The target is a TlpA family protein disulfide reductase from Porticoccus sp.

Target sequence: MTKIASLFFGCSVLLLSACADREPTYPLLGGGEIRFSELQGKVVFINYWAEWCKPCRTEMPELNEVQKTLGDKVRVLAVNFDGIQGDQLAQQAKAMGIEFSILTEDPRSQFGVMPSGALPETLVIDQRGRFQKVLLGPQTVSGLEQVVTSLADDMDYPSGPGPNQ

Starting nanobody, numbered sequentially along the chain: EVQLVESGGGLVQAGGSLRLFCAASGFTSGGYVLAWLRQAPGKRREWVALITMYGKPYYADSVKDRFTISRDNAKNTVSLQMNSLKPEDTAIYFCARATDAGPDLWGQGTQVTVSS

Predicted complex (target, then binder):
Amino acid sequence: MTKIASLFFGCSVLLLSACADREPTYPLLGGGEIRFSELQGKVVFINYWAEWCKPCRTEMPELNEVQKTLGDKVRVLAVNFDGIQGDQLAQQAKAMGIEFSILTEDPRSQFGVMPSGALPETLVIDQRGRFQKVLLGPQTVSGLEQVVTSLADDMDYPSGPGPNQ
Amino acid sequence: EVQLVESGGGLVQAGGSLRLFCAASGFTSGGYVLAWLRQAPGKRREWVALITMYGKPYYADSVKDRFTISRDNAKNTVSLQMNSLKPEDTAIYFCARATDAGPDLWGQGTQVTVSS
Repeated sequence: MTKIASLFFGCSVLLLSACADREPTYPLLGGGEIRFSELQGKVVFINYWAEWCKPCRTEMPELNEVQKTLGDKVRVLAVNFDGIQGDQLAQQAKAMGIEFSILTEDPRSQFGVMPSGALPETLVIDQRGRFQKVLLGPQTVSGLEQVVTSLADDMDYPSGPGPNQ
Repeated sequence: EVQLVESGGGLVQAGGSLRLFCAASGFTSGGYVLAWLRQAPGKRREWVALITMYGKPYYADSVKDRFTISRDNAKNTVSLQMNSLKPEDTAIYFCARATDAGPDLWGQGTQVTVSS
């Protein structure tokens, strides 16, 4: 009877604690929260911005339009690159003209993606919740529509009603 | 007149530590994103770490958990603590001021050499 009991002393408690909360939630500015599992079936664009970022400002109308017109296929989420919170975040987001959802916590680590060091930066998450790529620079409606179309074809999703798909 | 000046580079054995400093002069650094970049011989300049004007740090994957960027706006400085140094960290390290168009000012650089 060697030291088997001493080896179990610390591991069992830590493993139970580590498993207690498997999927993170991300608070929204203005209330509520999301889990990325709830967004499956949609392409997710996670857009990083800052008030000092001039091309971020120029793309906001395009991103607003993408959320408005493609909302059944797409979720657009904003994350402030400076990590500001509260009323300051609300004021800056309003001044930027952001009309889609704003996360107050950065989801980047859930996808294992490091910052590019440039803004605007848009992470593309596919319909199964998998990180696909980073888009650098200001985006357009037509550019993001093309991403959505290409990911729908690659996912082998049923594109419409069909009895034998 | 407007410049960034790096210091603290040198020769260190693998596993060692260095702290780089960058002094800004001719402008107030607190209104800018500040960054460290590096360039190894024959390689492209790559991003290492940056810190926003609100103090949020970001790191390249290759240095995460080993390097720490910090800023002291009262002293007009940014620093990079480099721990657990590896030979692949050997490079000229540049301090930079950044805007949305990328770095618009950088220094002459300081050499860091990590021997095996």

All structures and binding effects here were predicted from computer models, not measured.

The first design combined V33→Q and T52→N. The binder's V33, in CDR1, rested against target W52, while its T52, in CDR2, lay against target F81 and D82. The pair left the predicted hold on the target much looser than that of the parent sequence, the best design so far. No reliable pose emerged. Both replacements are larger and more polar and may have fitted poorly, but their effects could not be separated.

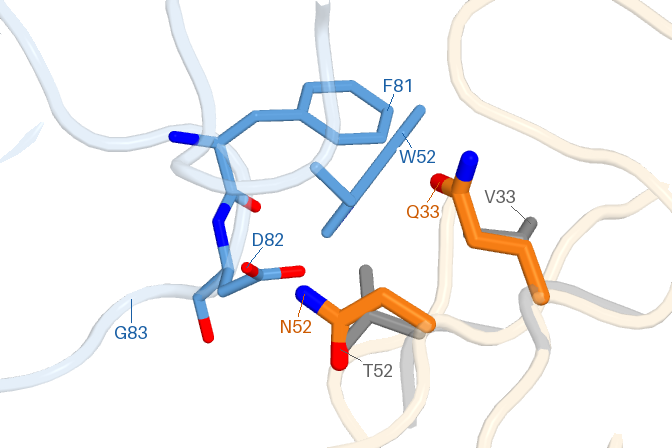
T52→N and V33→Q overlaid on the parent's pose near target W52, F81 and D82, with old side chains gray, new ones orange and target residues blue. Dashes in these pictures mark polar contacts in a single prediction; the text follows the consensus of the predictions, so the two can differ.

Next came Y54→I with D100→Y. The binder's Y54, in CDR2, hydrogen-bonded to target E51 and Q92 and touched D82 and I84. Its D100, in CDR3, met target W52, C53 and P55 and hydrogen-bonded to the K54 backbone. Taken together, the substitutions appeared to disfavor binding in the model. The pose was uncertain, though isoleucine could not have reproduced the side-chain hydrogen bonds of Y54.

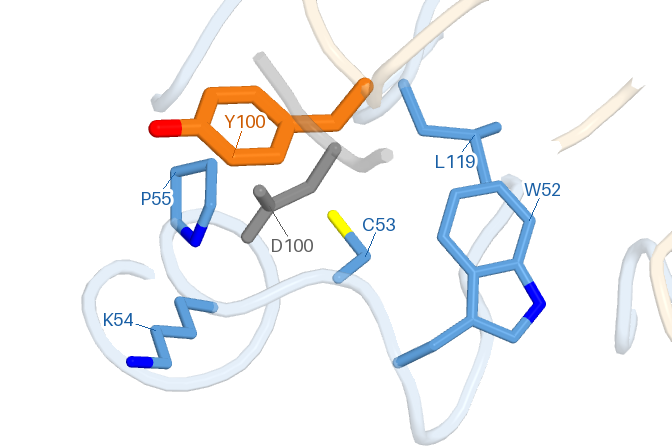
D100→Y beside target W52, C53, P55 and L119.

Y58→N was then paired with D100→S. The binder's Y58, in CDR2, lay against target F81 and P115 and hydrogen-bonded to the F81 backbone, while D100 sat by target W52 through P55. This design sharply weakened predicted affinity and gave no dependable pose. Both side chains shrank, so lost packing was a plausible cause.

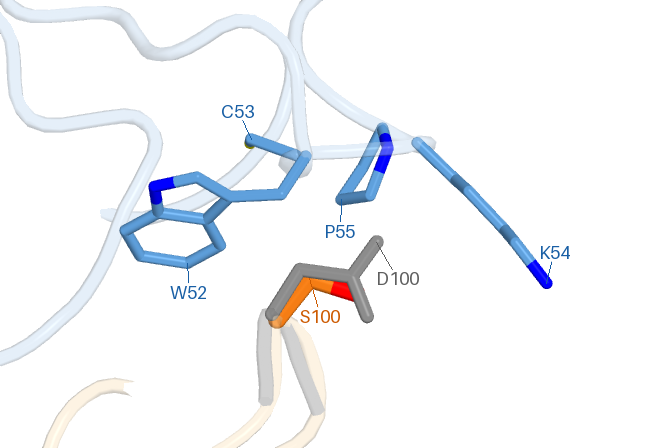
D100→S overlaid on the parent's pose by target W52, C53, K54 and P55.

Y58→V changed only the binder's ring against target F81 and P115. In silico, affinity fell far below the parent's, and the binder could not be placed with confidence. Valine is hydrophobic, but it probably lacked the reach to cover those residues, and it has no hydroxyl to offer the F81 backbone.

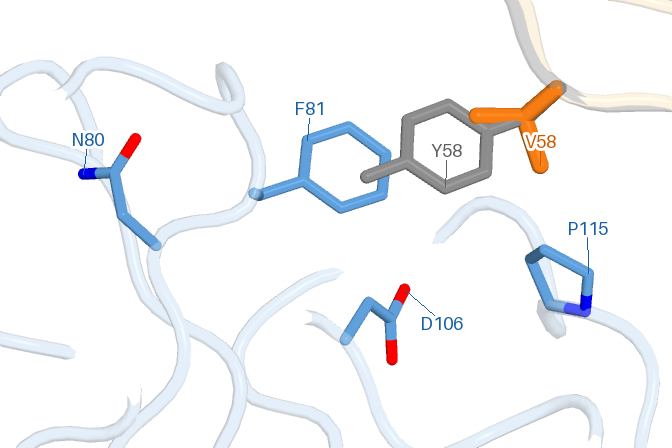
Y58→V overlaid on the parent's pose near target F81 and P115.

D100→Y was tried alone, replacing the binder's aspartate beside target W52, C53, K54 and P55. It was predicted to favor complex formation and was carried forward. The tyrosine kept the contacts with W52, C53 and P55, and the K54 hydrogen bond gave way to a backbone-to-backbone one with target L119. An aromatic ring probably suited this largely nonpolar patch better than a charge did. The result also pointed to Y54→I as the liability in the earlier pairing.

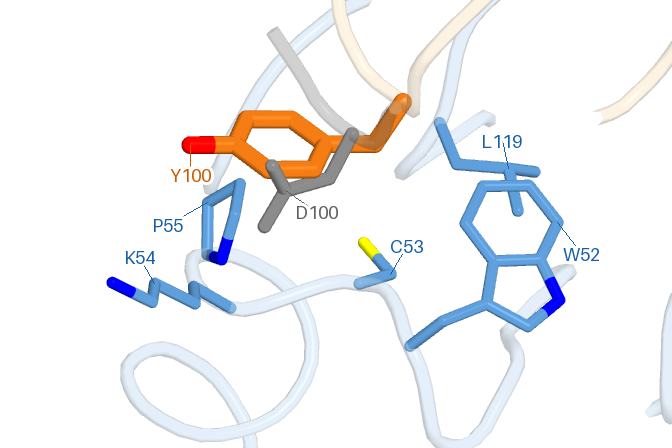
D100→Y among target W52, C53, K54, P55 and L119.

The following design carried Y54→R and K56→L in CDR2. In the new parent, Y54 hydrogen-bonded to target E51 and touched D82 and I84, and K56 also met D82. Predicted binding was judged much worse. The arginine stayed against D82 and I84 but hydrogen-bonded to target Q88 instead of E51, and the leucine still touched D82. Losing the E51 bond or putting a nonpolar group beside an acid could each have contributed.

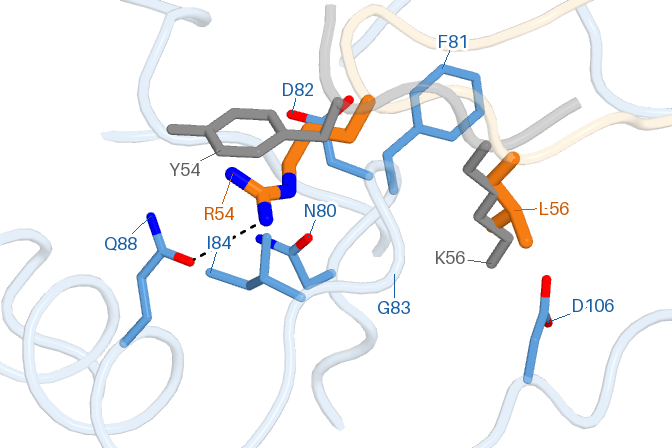
Y54→R and K56→L near target D82, I84, Q88 and D106.

T52→D replaced the binder's threonine against target F81 and D82. It left the modelled grip far looser, with no trustworthy pose. A carboxylate beside a phenyl ring and another aspartate would probably face both poor solvation and charge repulsion.

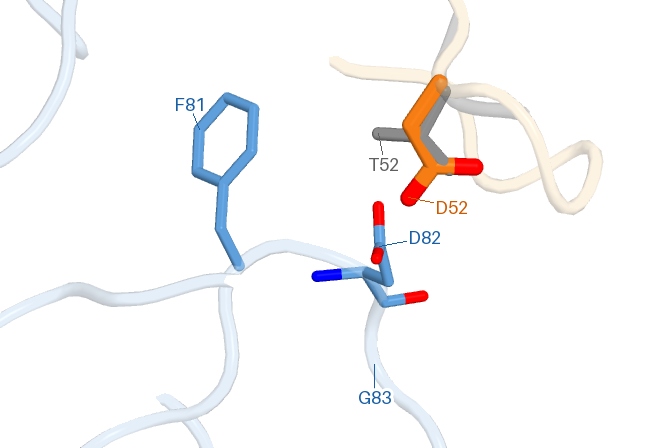
T52→D overlaid on the parent's pose by target F81, D82 and G83.

Y58→M came with G102→N. The binder's Y58 engaged target F81 and P115, while G102, in CDR3, only grazed target G117 and A118. Together they appeared to strongly disfavor computed binding, and the pose was unresolved. Methionine lacks tyrosine's ring and hydroxyl, and asparagine may have crowded the CDR3 loop, but neither could be singled out.

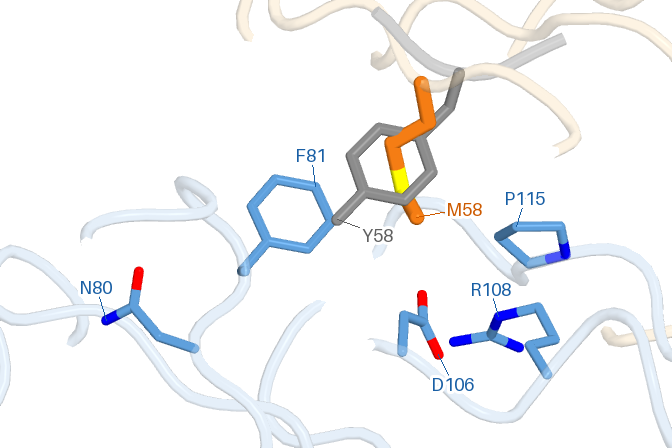
Y58→M near target N80, F81, D106 and P115.

Y54→F removed just the hydroxyl from the binder residue that hydrogen-bonded to target E51 and touched D82 and I84. This greatly weakened predicted affinity. The ring still met D82 and I84, but the E51 bond was gone, as was a contact between the binder's framework W47 and target M114. The hydroxyl seemed to matter, consistent with the isoleucine and arginine designs.

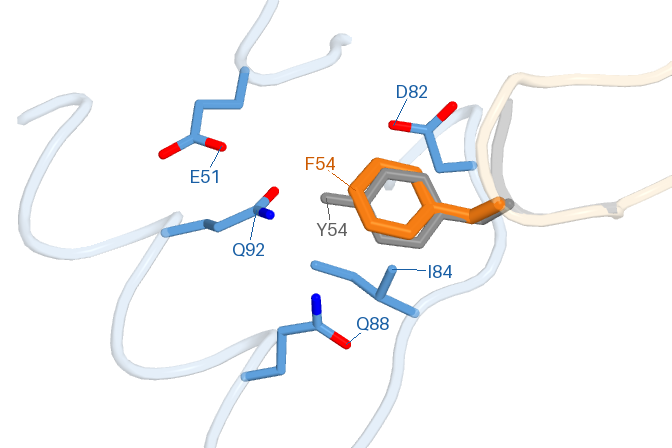
Y54→F among target E51, D82, I84 and Q92.

L50→I and P57→T were made together in CDR2. The binder's L50 rested against target F81, and P57 had no lasting contact with the target. In silico, affinity improved over the parent's, and both substitutions were kept. I50 only brushed target F81 and P115, and T57 made no consistent contact, so direct contacts did not explain the gain. A subtle change in the shape of CDR2 was one possibility.

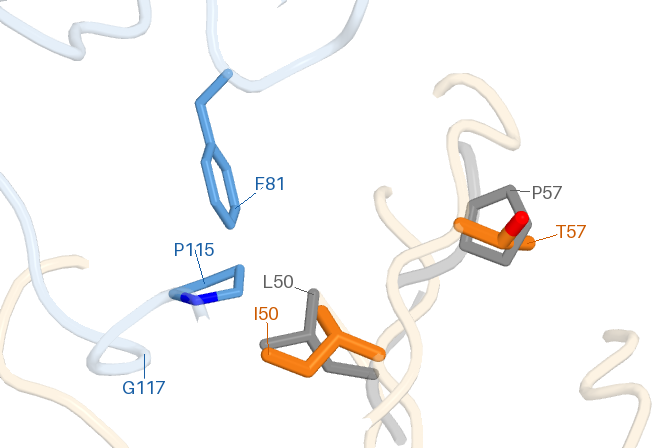
L50→I and P57→T, shown with target F81, P115 and G117.

The next design joined G30→S to the reversion I50→L. The binder's G30, in CDR1, had no regular target partner, and I50 lightly touched target F81 and P115. The model suggested that the pair disfavored complex formation. S30 found no partner either, L50 settled against F81 again, and binder W47 lost its contact with target M114. Closer contact with F81 evidently did not ensure a better prediction.

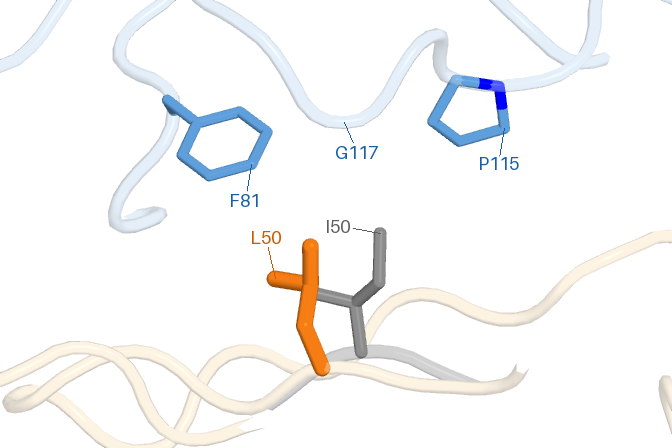
I50→L near target F81, P115 and G117.

T52→K put a long, positive side chain where the binder's threonine met target F81 and D82. Its computed binding was judged far worse than the parent's, and no convincing pose was found. Lysine might have paired with D82, yet it fared poorly, as aspartate had. The site probably needed a compact, uncharged residue.

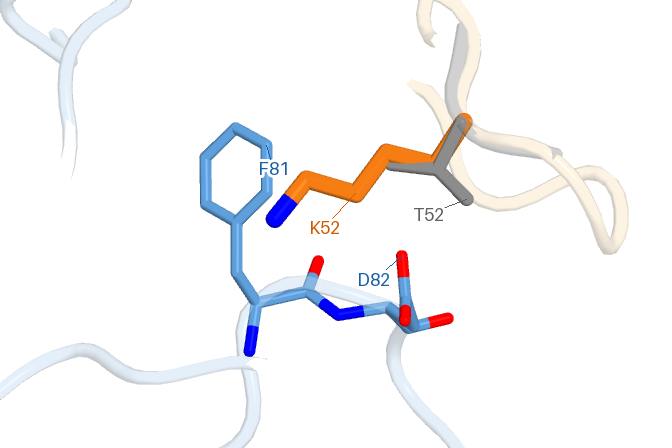
T52→K overlaid on the parent's pose beside target F81 and D82.

Y58→V was tested again on the updated parent, where the binder's tyrosine still lay against target F81 and P115 and bonded to the F81 backbone. The predicted hold became much looser, again without a reliable pose. The substitutions adopted since the earlier attempt had apparently not made this tyrosine dispensable.

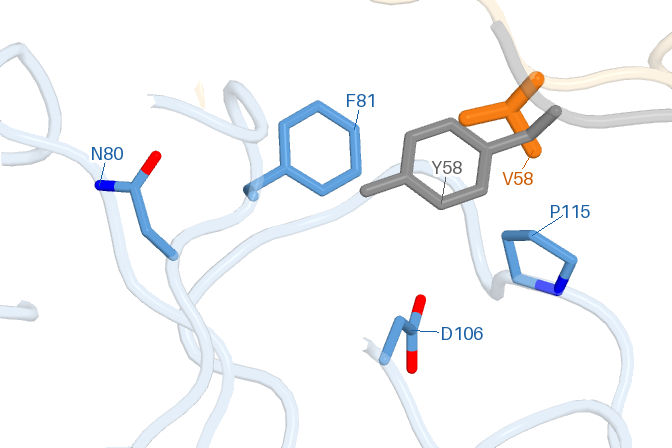
Y58→V near target N80, F81, D106 and P115.

V33→P altered the binder's CDR1 contact with target W52. Taken on its own, it appeared to disfavor modelled binding. Proline still touched W52. Binder D61 and Y100 gained contacts with target M114 and L119, respectively, while binder W47 lost M114 and K56 lost target G83. These scattered changes suggested that proline's rigid backbone had shifted how the binder sat.

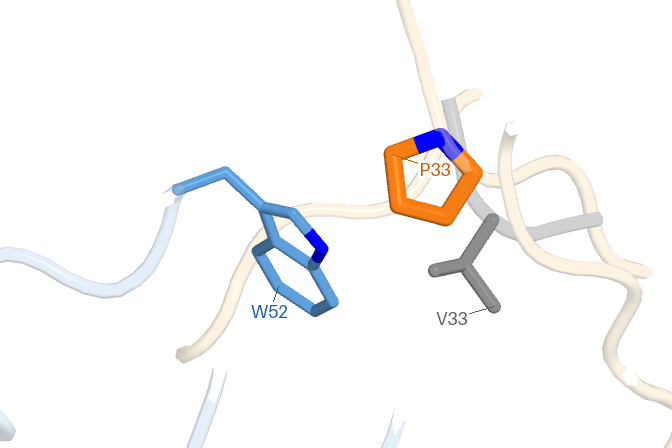
V33→P against target W52.

I50→L was then made alone, at the binder position that skimmed target F81 and P115. It markedly weakened predicted affinity. Leucine again leaned on F81, and binder W47 again lost target M114. With T57 unchanged, this isolated a preference for isoleucine, whose branching near the backbone may have positioned neighboring residues better. The contacts did not explain why the drop was milder alongside G30→S.

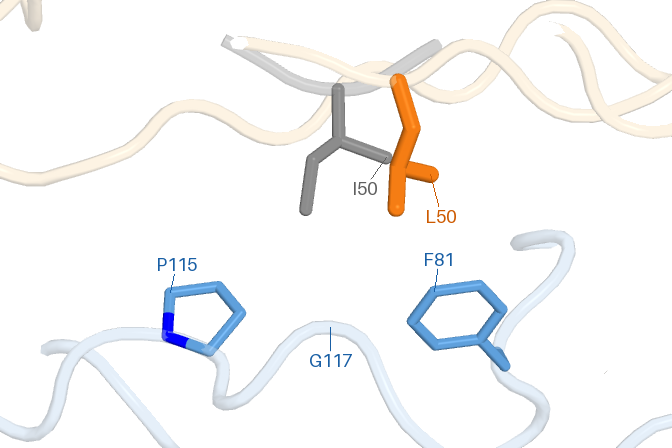
I50→L beside target F81 and P115.

G31→S was combined with the reversion Y100→D. The binder's G31, in CDR1, had no persistent target contact, whereas Y100 covered target W52, C53 and P55 and shared a backbone hydrogen bond with L119. In silico, affinity declined steeply, and the pose was uncertain. This fitted the earlier preference for tyrosine over aspartate, although the serine may have contributed.

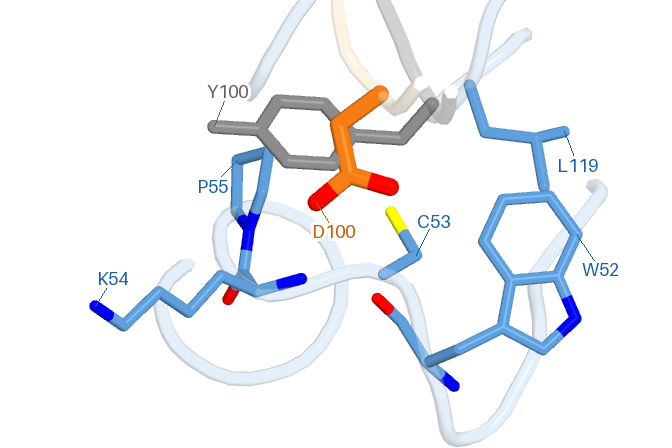
Y100→D overlaid on the parent's pose near target W52, C53, P55 and L119.

Y59→A trimmed a CDR2 residue of the binder that had no stable contact with the target. It was predicted to disfavor complex formation. The alanine grazed target M114 and binder Y100 gained contact with target L119, but binder W47 lost M114. The tyrosine may have been supporting the binding surface from within the nanobody.

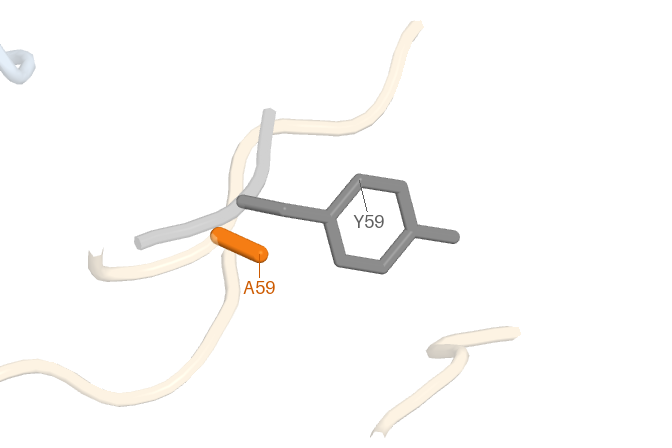
Y59→A, with no target residue close enough to be drawn.

The best design overall carried L50→I, P57→T and D100→Y. It was predicted to bind far better than the starting nanobody, with moderate confidence in the modelled interface.

Final sequence: EVQLVESGGGLVQAGGSLRLFCAASGFTSGGYVLAWLRQAPGKRREWVAIITMYGKTYYADSVKDRFTISRDNAKNTVSLQMNSLKPEDTAIYFCARATYAGPDLWGQGTQVTVSS

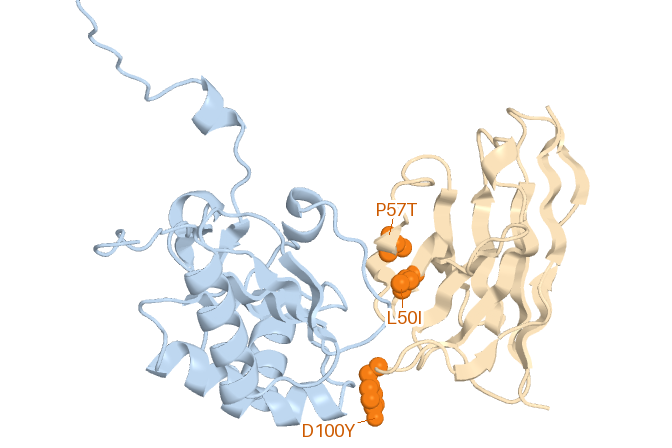
The final complex, with the target pale blue, the binder pale orange and side chains that differ from the start as orange spheres.

The predictions favor a binder that covers the target's exposed nonpolar residues with tyrosines. Binder Y100 suits the patch of target W52, C53 and P55, with binder V33 and M53 also meeting W52. Y58 spans target F81 and P115 and hydrogen-bonds to the F81 backbone. Y54, against target D82 and I84, appears to need its hydroxyl, although its bond to target E51 was not evident in the final model.

Around these, the predictions favor a small, neutral threonine at binder position 52, against target F81 and D82, and isoleucine over leucine at 50. Binder K56 lies by target D82 and G83, and W47 and A60 meet target M114, though none of the three was tested alone. The W47 contact disappeared in several designs with weaker predicted binding, so it may signal a well-seated binder. The models argue against either charge at binder position 52, proline at 33, and removing the tyrosine at 54, 58, 59 or 100.